# Designing a minibinder for a phosphate-binding protein

The target is the phosphate ABC transporter substrate-binding protein from Thiohalocapsa sp.

Target sequence: MALAWAMLAFAAPPPGGIEIAVIAADPPPRIDADTRSLRDIFLKRRRFDADGLPLVPLNLPPDSPLREAFSEAVLGQSPRMLAQYWNERYFQGVSPPYVVRSQEAMLRFVAATPGALGYVMACHADGRVHVVARVTVRGVTAAGRDGCAGANGPVD

Starting binder sequence: MTEEEKYKKLAEMVENGEDPDEVLLFILEQPKSERKKLKKKLFQILKESANDEEIREEYKEEYIFVREQLRQFLGEDFDDDDDDEFLK

Backbone model:
């Protein structure tokens, strides 16, 4: 068992990279899961799925390394750089996405809410949710990788 | 759990200052048919906890935040007739 874990961890993701799972409730909303569509959803430019189901994007805290990785890869900007965007949207009556405090909370909120969309490290995704997309991100700090001990085994 | 036991649990979570995520999740993880009643109970608990005028001002921001989150998560199950007197 320990040997198998070490072999998988060493052969699986390259160092400094993470895999992000974009998650939804089961059944998932009827959306395109390409980067542009996800960007429009998480920026609240697209508010409904193809059947008229309201979309409810969620975020992790702005200082979360996972949120930073997701925001750069999918939204094209850091959470800090998006602060002005959200301030302007708030003035226009559009609240930013709700901020959940942990990846476990993200899984629970998404599982309980039709039309919700969130993200976790792929190693944390489980059967409570449907994975609609996977995004590989490089250059994430060691802190951003801490949530995946099970995927990396004891070497982490 | 009975409906009464769920109300008691919700009141205990608020009185103990539990994580807002856990309070919201307690409601959201109940059957859809029960969520509206639990939402109304939560607002009743928040209003009762703020019956002192000075304490009421401290809870006002929390009430606004919780109401906005529940509207977002409950969607069509959110009752727009909720009492807003607490916000005066």
């Amino acid at each position: 068992m320990a040997l198998a874990w070490a072999m998988l961890a060493f052969a699986a993701p390259p160092p400094g990279g993470i895999e992000i799972a974009v998650i939804a409730a089961d059944p998932p909303p009827r959306i395109d899961a390409d980067t542009r569509s996800l960007r429009d959803i998480f920026l609240k430019r697209r508010r409904f799925d193809a059947d008229g189901l309201p979309l409810v994007p969620l975020n992790l805290p702005p200082d979360s390394p996972l949120r930073e990785a997701f925001s750069e890869a999918v939204l094209g900007q850091s959470p800090r750089m998006l602060a002005q965007y959200w301030n302007e949207r708030y003035f226009q009556g559009v609240s930013p996405p709700y901020v959940v405090r942990s990846q476990e909370a993200m899984l629970r909120f998404v599982a309980a809410t039709p039309g919700a969309l969130g993200y976790v490290m792929a190693c944390h995704a489980d059967g409570r949710v449907h994975v609609v997309a996977r995004v590989t991100v490089r250059g994430v700090t060691a802190a951003g990788r801490d949530g995946c001990a099970g995927a990396n085994g004891p070497v982490d | 759990m009975t409906e009464e036991e769920k109300y008691k649990k919700l009141a205990e979570m608020v009185e103990n200052g539990e994580d807002p995520d856990e309070v919201l999740l307690f409601i959201l993880e109940q059957p859809k048919s029960e969520r509206k009643k639990l939402k109304k109970k939560l607002f009743q608990i928040l209003k009762e906890s703020a019956n002192d005028e000075e304490i009421r001002e401290e809870y006002k921001e929390e009430y606004i935040f919780v109401r906005e989150q529940l509207r977002q998560f409950l969607g069509e199950d959110f009752d727009d007739d909720d009492d807003d007197e607490f916000l005066k």

All structures and binding changes described here come from computation, not experiment.

## Trial 1

Problem: Is the interaction likely to be reinforced by the binder substitutions E22→A + L24→V + Q72→M?

Solution: No, likely much undermined, so the starting design remains the template, the best design so far. Its E22 forms a salt bridge with target R108, L24 rests against target Y98 and F109, and Q72 against target V56. The variant has no reliable placement, and no single substitution can be blamed.

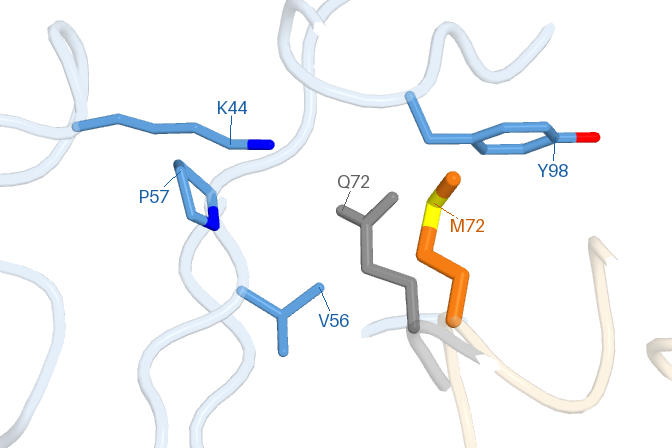
Q72→M near target K44, V56, P57 and Y98, with the old side chain gray, the new one orange and target residues blue. Only one of the repeated predictions is pictured each time, with dashes for its possible hydrogen bonds; the text counts only contacts that most of the models share.

## Trial 2

Problem: Does the R35→H variant lose or gain affinity relative to the template?

Solution: Neither, by prediction, and the template stays. R35, in the binder's third helix, only grazes target A112, and histidine makes no lasting contact. There seems to be little here to lose.

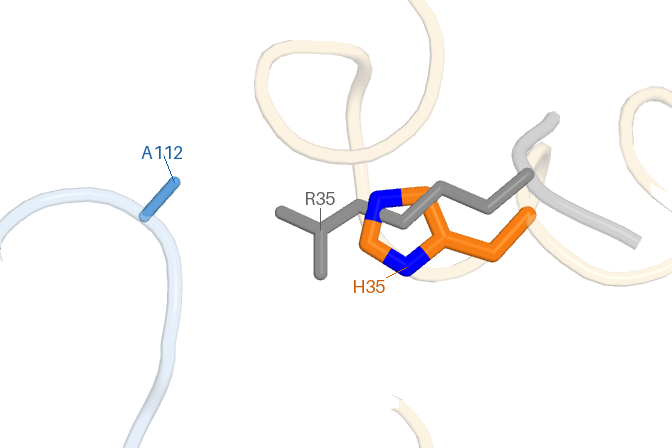
R35→H beside target A112.

## Trial 3

Problem: Is E22→Q positive, negative or null for affinity?

Solution: Negative, most likely, and it is dropped. Glutamate in the binder's second helix pairs with target R108, whereas glutamine, similar in size but neutral, hardly reaches it. The negative charge probably matters.

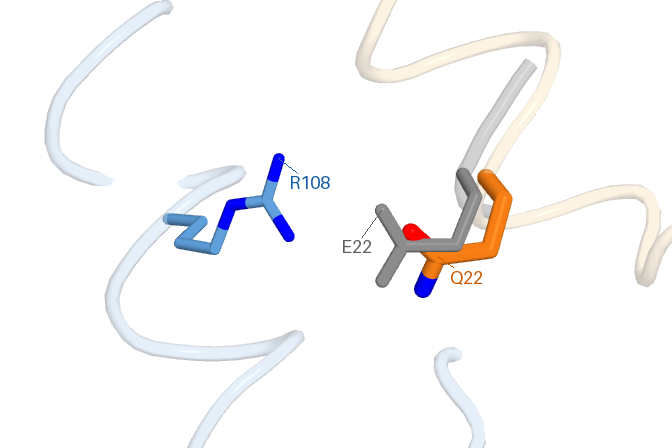
E22→Q beside target R108.

## Trial 4

Problem: Is E29→Y likely to strengthen the interaction?

Solution: No, it likely weakens it greatly, and the template stands. E29, two helical turns beyond E22, also forms a salt bridge with target R108. With tyrosine, no dependable binding arrangement emerges. The lost charge, the bulky ring or both may be responsible.

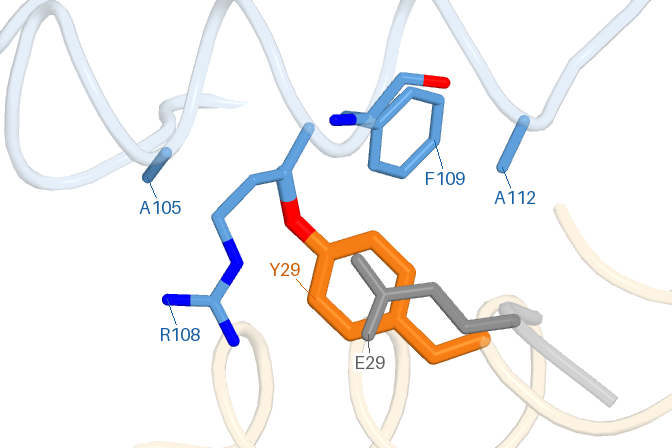
E29→Y near target A105, R108, F109 and A112.

## Trial 5

Problem: Could you tell me whether Q30→S loses or gains affinity?

Solution: It gains a great deal of predicted affinity and becomes the template. Neither glutamine nor serine at this binder loop position touches the target consistently, so the contacts do not explain the gain. An effect on the loop's shape is one possibility.

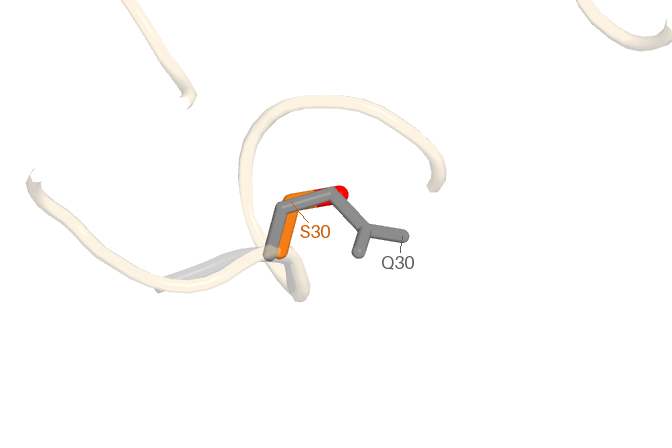
Q30→S, with no target residue close enough to be drawn.

## Trial 6

Problem: How does D19→G + L25→I + L28→I rate for affinity?

Solution: Strongly negative, most likely, so the template is kept. Its loop residue D19 forms a salt bridge with target R101, L25 lies against target R108 and F109, and L28 also meets F109. The variant cannot be placed with confidence. Glycine may loosen the loop, and isoleucine branches closer to the backbone than leucine, but these effects cannot be separated.

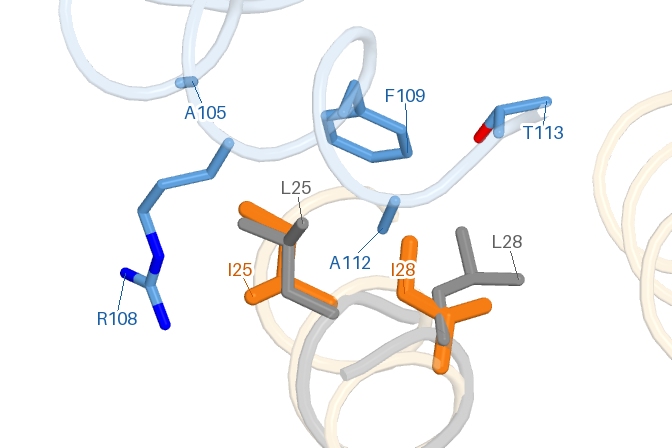
L25→I + L28→I near target A105, R108, F109, A112 and T113.

## Trial 7

Problem: Is the interaction likely to be reinforced by D19→S + L24→F + R35→K?

Solution: Yes, likely reinforced, and all three enter the template. S19 still leans on target R101, though without aspartate's salt bridge. F24 keeps leucine's partners, target Y98 and F109, while K35 brushes target A112 as arginine does. An aromatic ring plausibly suits those two aromatic partners, but it is not tested alone.

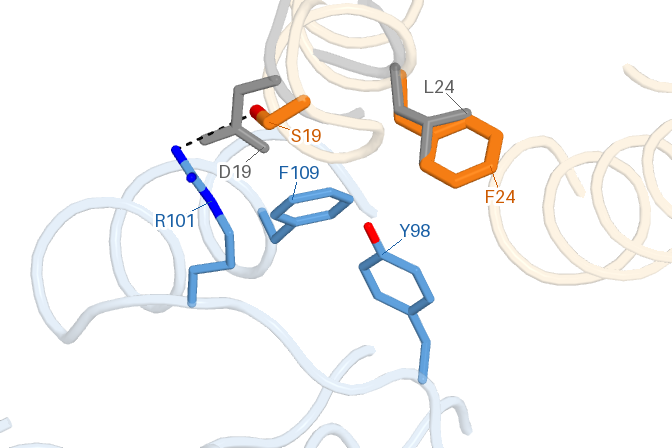
L24→F + D19→S with target Y98, R101 and F109.

## Trial 8

Problem: Does L25→V lose or gain affinity against the template?

Solution: It loses much predicted affinity and is set aside. Valine meets the same target residues as leucine, R108 and F109, so the contacts alone do not account for the loss. Valine is shorter and less favorable in a helix, which may spoil the fit.

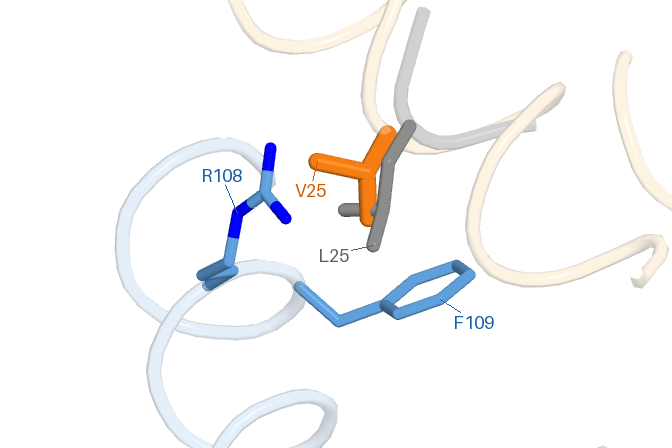
L25→V against target R108 and F109.

## Trial 9

Problem: Is E3→L + L28→I + Q72→N positive, negative or null for affinity?

Solution: Null, most likely, so none is carried forward. Binder position 3 has no stable target contact either way. I28 retains target F109 and adds A112. Q72 only skims target K44 and V56, and N72 skims V56 and T113. Isoleucine appears acceptable at 28, so it is unlikely to explain trial 6 by itself.

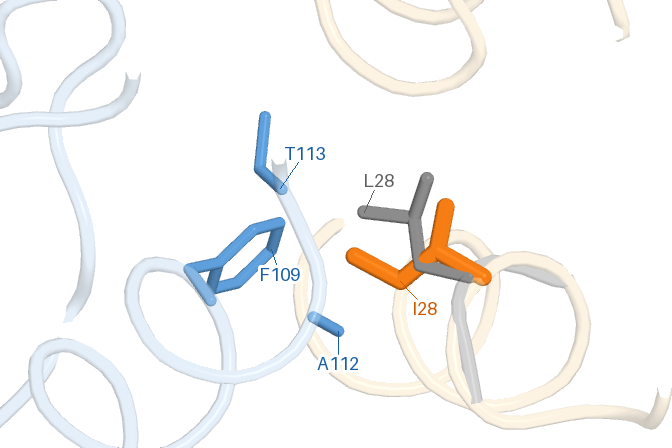
L28→I near target F109, A112 and T113.

## Trial 10

Problem: Is E22→K + E68→P + Q72→I likely to reinforce the interaction?

Solution: No, it likely undermines it severely, and the template is unchanged. No credible complex is found. Lysine puts a positive charge where glutamate pairs with target R108. E68 and Q72 touch the target only lightly, at S95 and at K44 and V56 respectively, but proline could distort the binder's fourth helix, which carries both. Repulsion and distortion are each plausible causes.

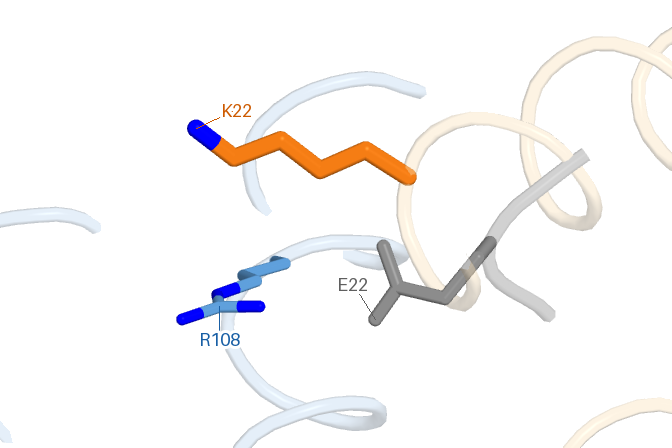
E22→K beside target R108.

## Trial 11

Problem: Would you tell me whether S19→A + D21→E + L28→V loses or gains affinity?

Solution: It is predicted to lose heavily and is not kept. A19 has a fainter contact with target R101 than serine does. E21 preserves aspartate's salt bridge and backbone hydrogen bond with R101, and its contact with target F109, but loses the hydrogen bonds to target Y98. V28 trades F109 for target A112. Glutamate may be too long for this site, though the other substitutions could contribute.

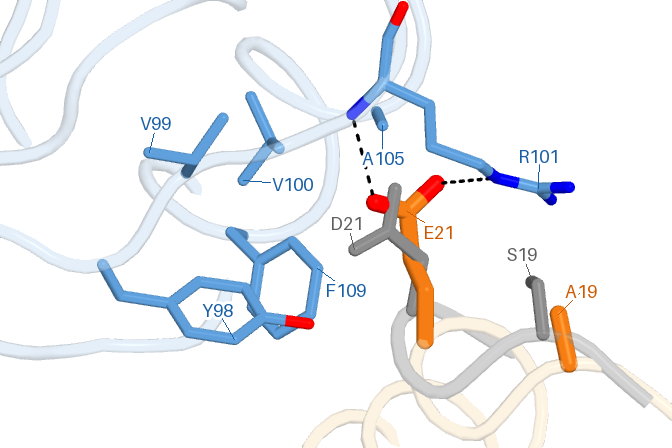
D21→E + S19→A near target Y98, V99, V100, R101, A105 and F109.

## Trial 12

Problem: How does E22→Q + Q69→Y + F73→L rate for affinity?

Solution: Very negative, most likely, so the template holds. Q22 hydrogen-bonds to target R108 in place of the salt bridge. Position 69 leaves target Y98 for V56, T113 and a hydrogen bond to the P114 backbone. F73 nestles among target V56, Y98, F109 and T113, whereas L73 holds none of them.

The binder also shifts. Its E62 picks up target Y98 and its F65 meets target V56, but D21 loses hydrogen bonds to Y98 and R101, and F24 leaves Y98. The new contacts apparently cannot replace the old.

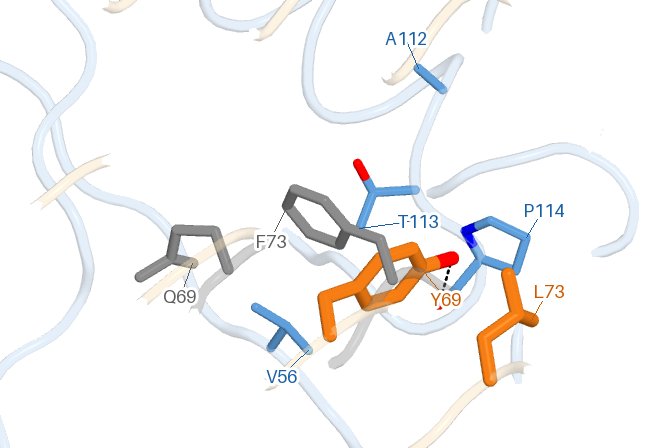
F73→L + Q69→Y near target V56, A112, T113 and P114, with the old binder laid onto the new pose.

## Trial 13

Problem: Is the interaction likely to be strengthened by L25→V + L28→N + Q72→H?

Solution: No, likely much weakened, and the variant is dropped. Both template leucines cover target F109, while Q72 is peripheral, and the variant finds no trustworthy position. L25→V could suffice to explain the loss, given trial 8, and polar asparagine probably suits F109 poorly.

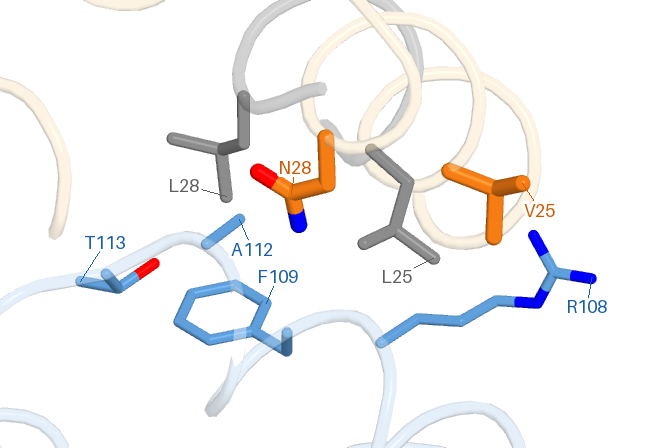
L28→N + L25→V near target R108, F109, A112 and T113.

## Trial 14

Problem: Does E22→D + L28→V + F65→Y lose or gain affinity?

Solution: Neither gain nor loss is predicted, and the template stays. D22 switches its salt bridge from target R108 to R101, V28 moves from target F109 to A112, and Y65 has only a glancing contact with target Y98, where phenylalanine sits firmly. Binder D21, E29 and Q72 gain packing against target Y98, R108 and V56, respectively, which may compensate.

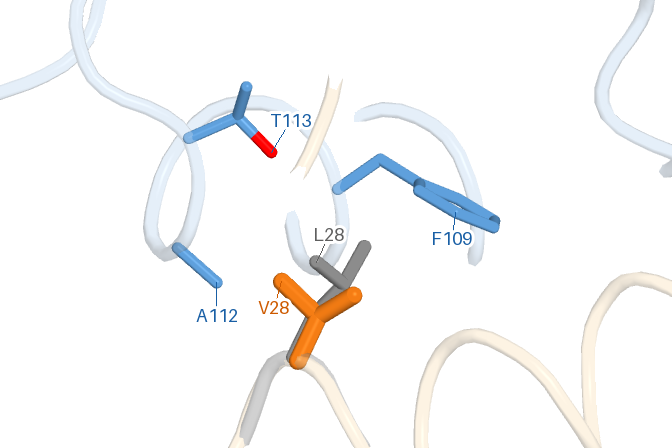
L28→V near target F109, A112 and T113.

## Trial 15

Problem: Is D21→S positive, negative or null for affinity?

Solution: Strongly negative, most likely, so aspartate stays. Serine retains a hydrogen bond to target Y98 and contact with target F109, but loses a backbone hydrogen bond with Y98 and every link to target R101, including the salt bridge. Together with trial 11, this suggests that both aspartate's charge and its length matter.

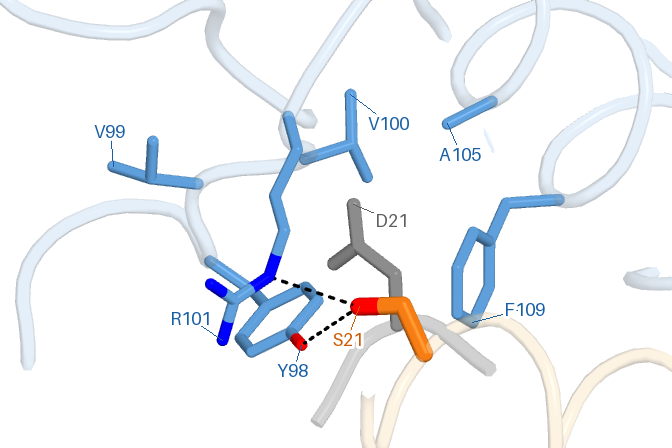
D21→S near target Y98, V99, V100, R101, A105 and F109.

## The final design

The best design comes from trial 7 and carries D19→S + L24→F + Q30→S + R35→K. It is predicted to bind far better than the start, with a confidently modelled interface.

Final binder sequence: MTEEEKYKKLAEMVENGESPDEVFLFILESPKSEKKKLKKKLFQILKESANDEEIREEYKEEYIFVREQLRQFLGEDFDDDDDDEFLK

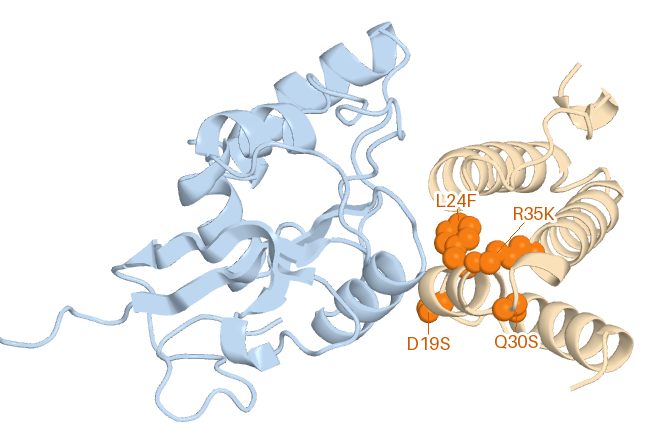
The final complex, with the target pale blue, the binder pale orange and side chains that differ from the start as orange spheres.

## What this target wants

The predictions favor acidic binder residues facing target R101 and R108: aspartate at 21, which also hydrogen-bonds to target Y98, glutamate at 29, and glutamate or possibly aspartate at 22. The charge at 19 appears dispensable.

They also favor a hydrophobic surface over target Y98 and F109, built from binder F24, L25, L28, F65 and F73, with Q69 alongside. Position 25 prefers leucine, while 28 seems to tolerate isoleucine or valine. The case for F24 and F73 rests on combined substitutions. Serine is favored at 30, for reasons the contacts do not reveal.

The predictions argue against serine at 21, glutamine at 22, valine at 25 and tyrosine at 29. Glutamate at 21, lysine at 22, asparagine at 28 and proline at 68 are also suspect, though none is tested alone.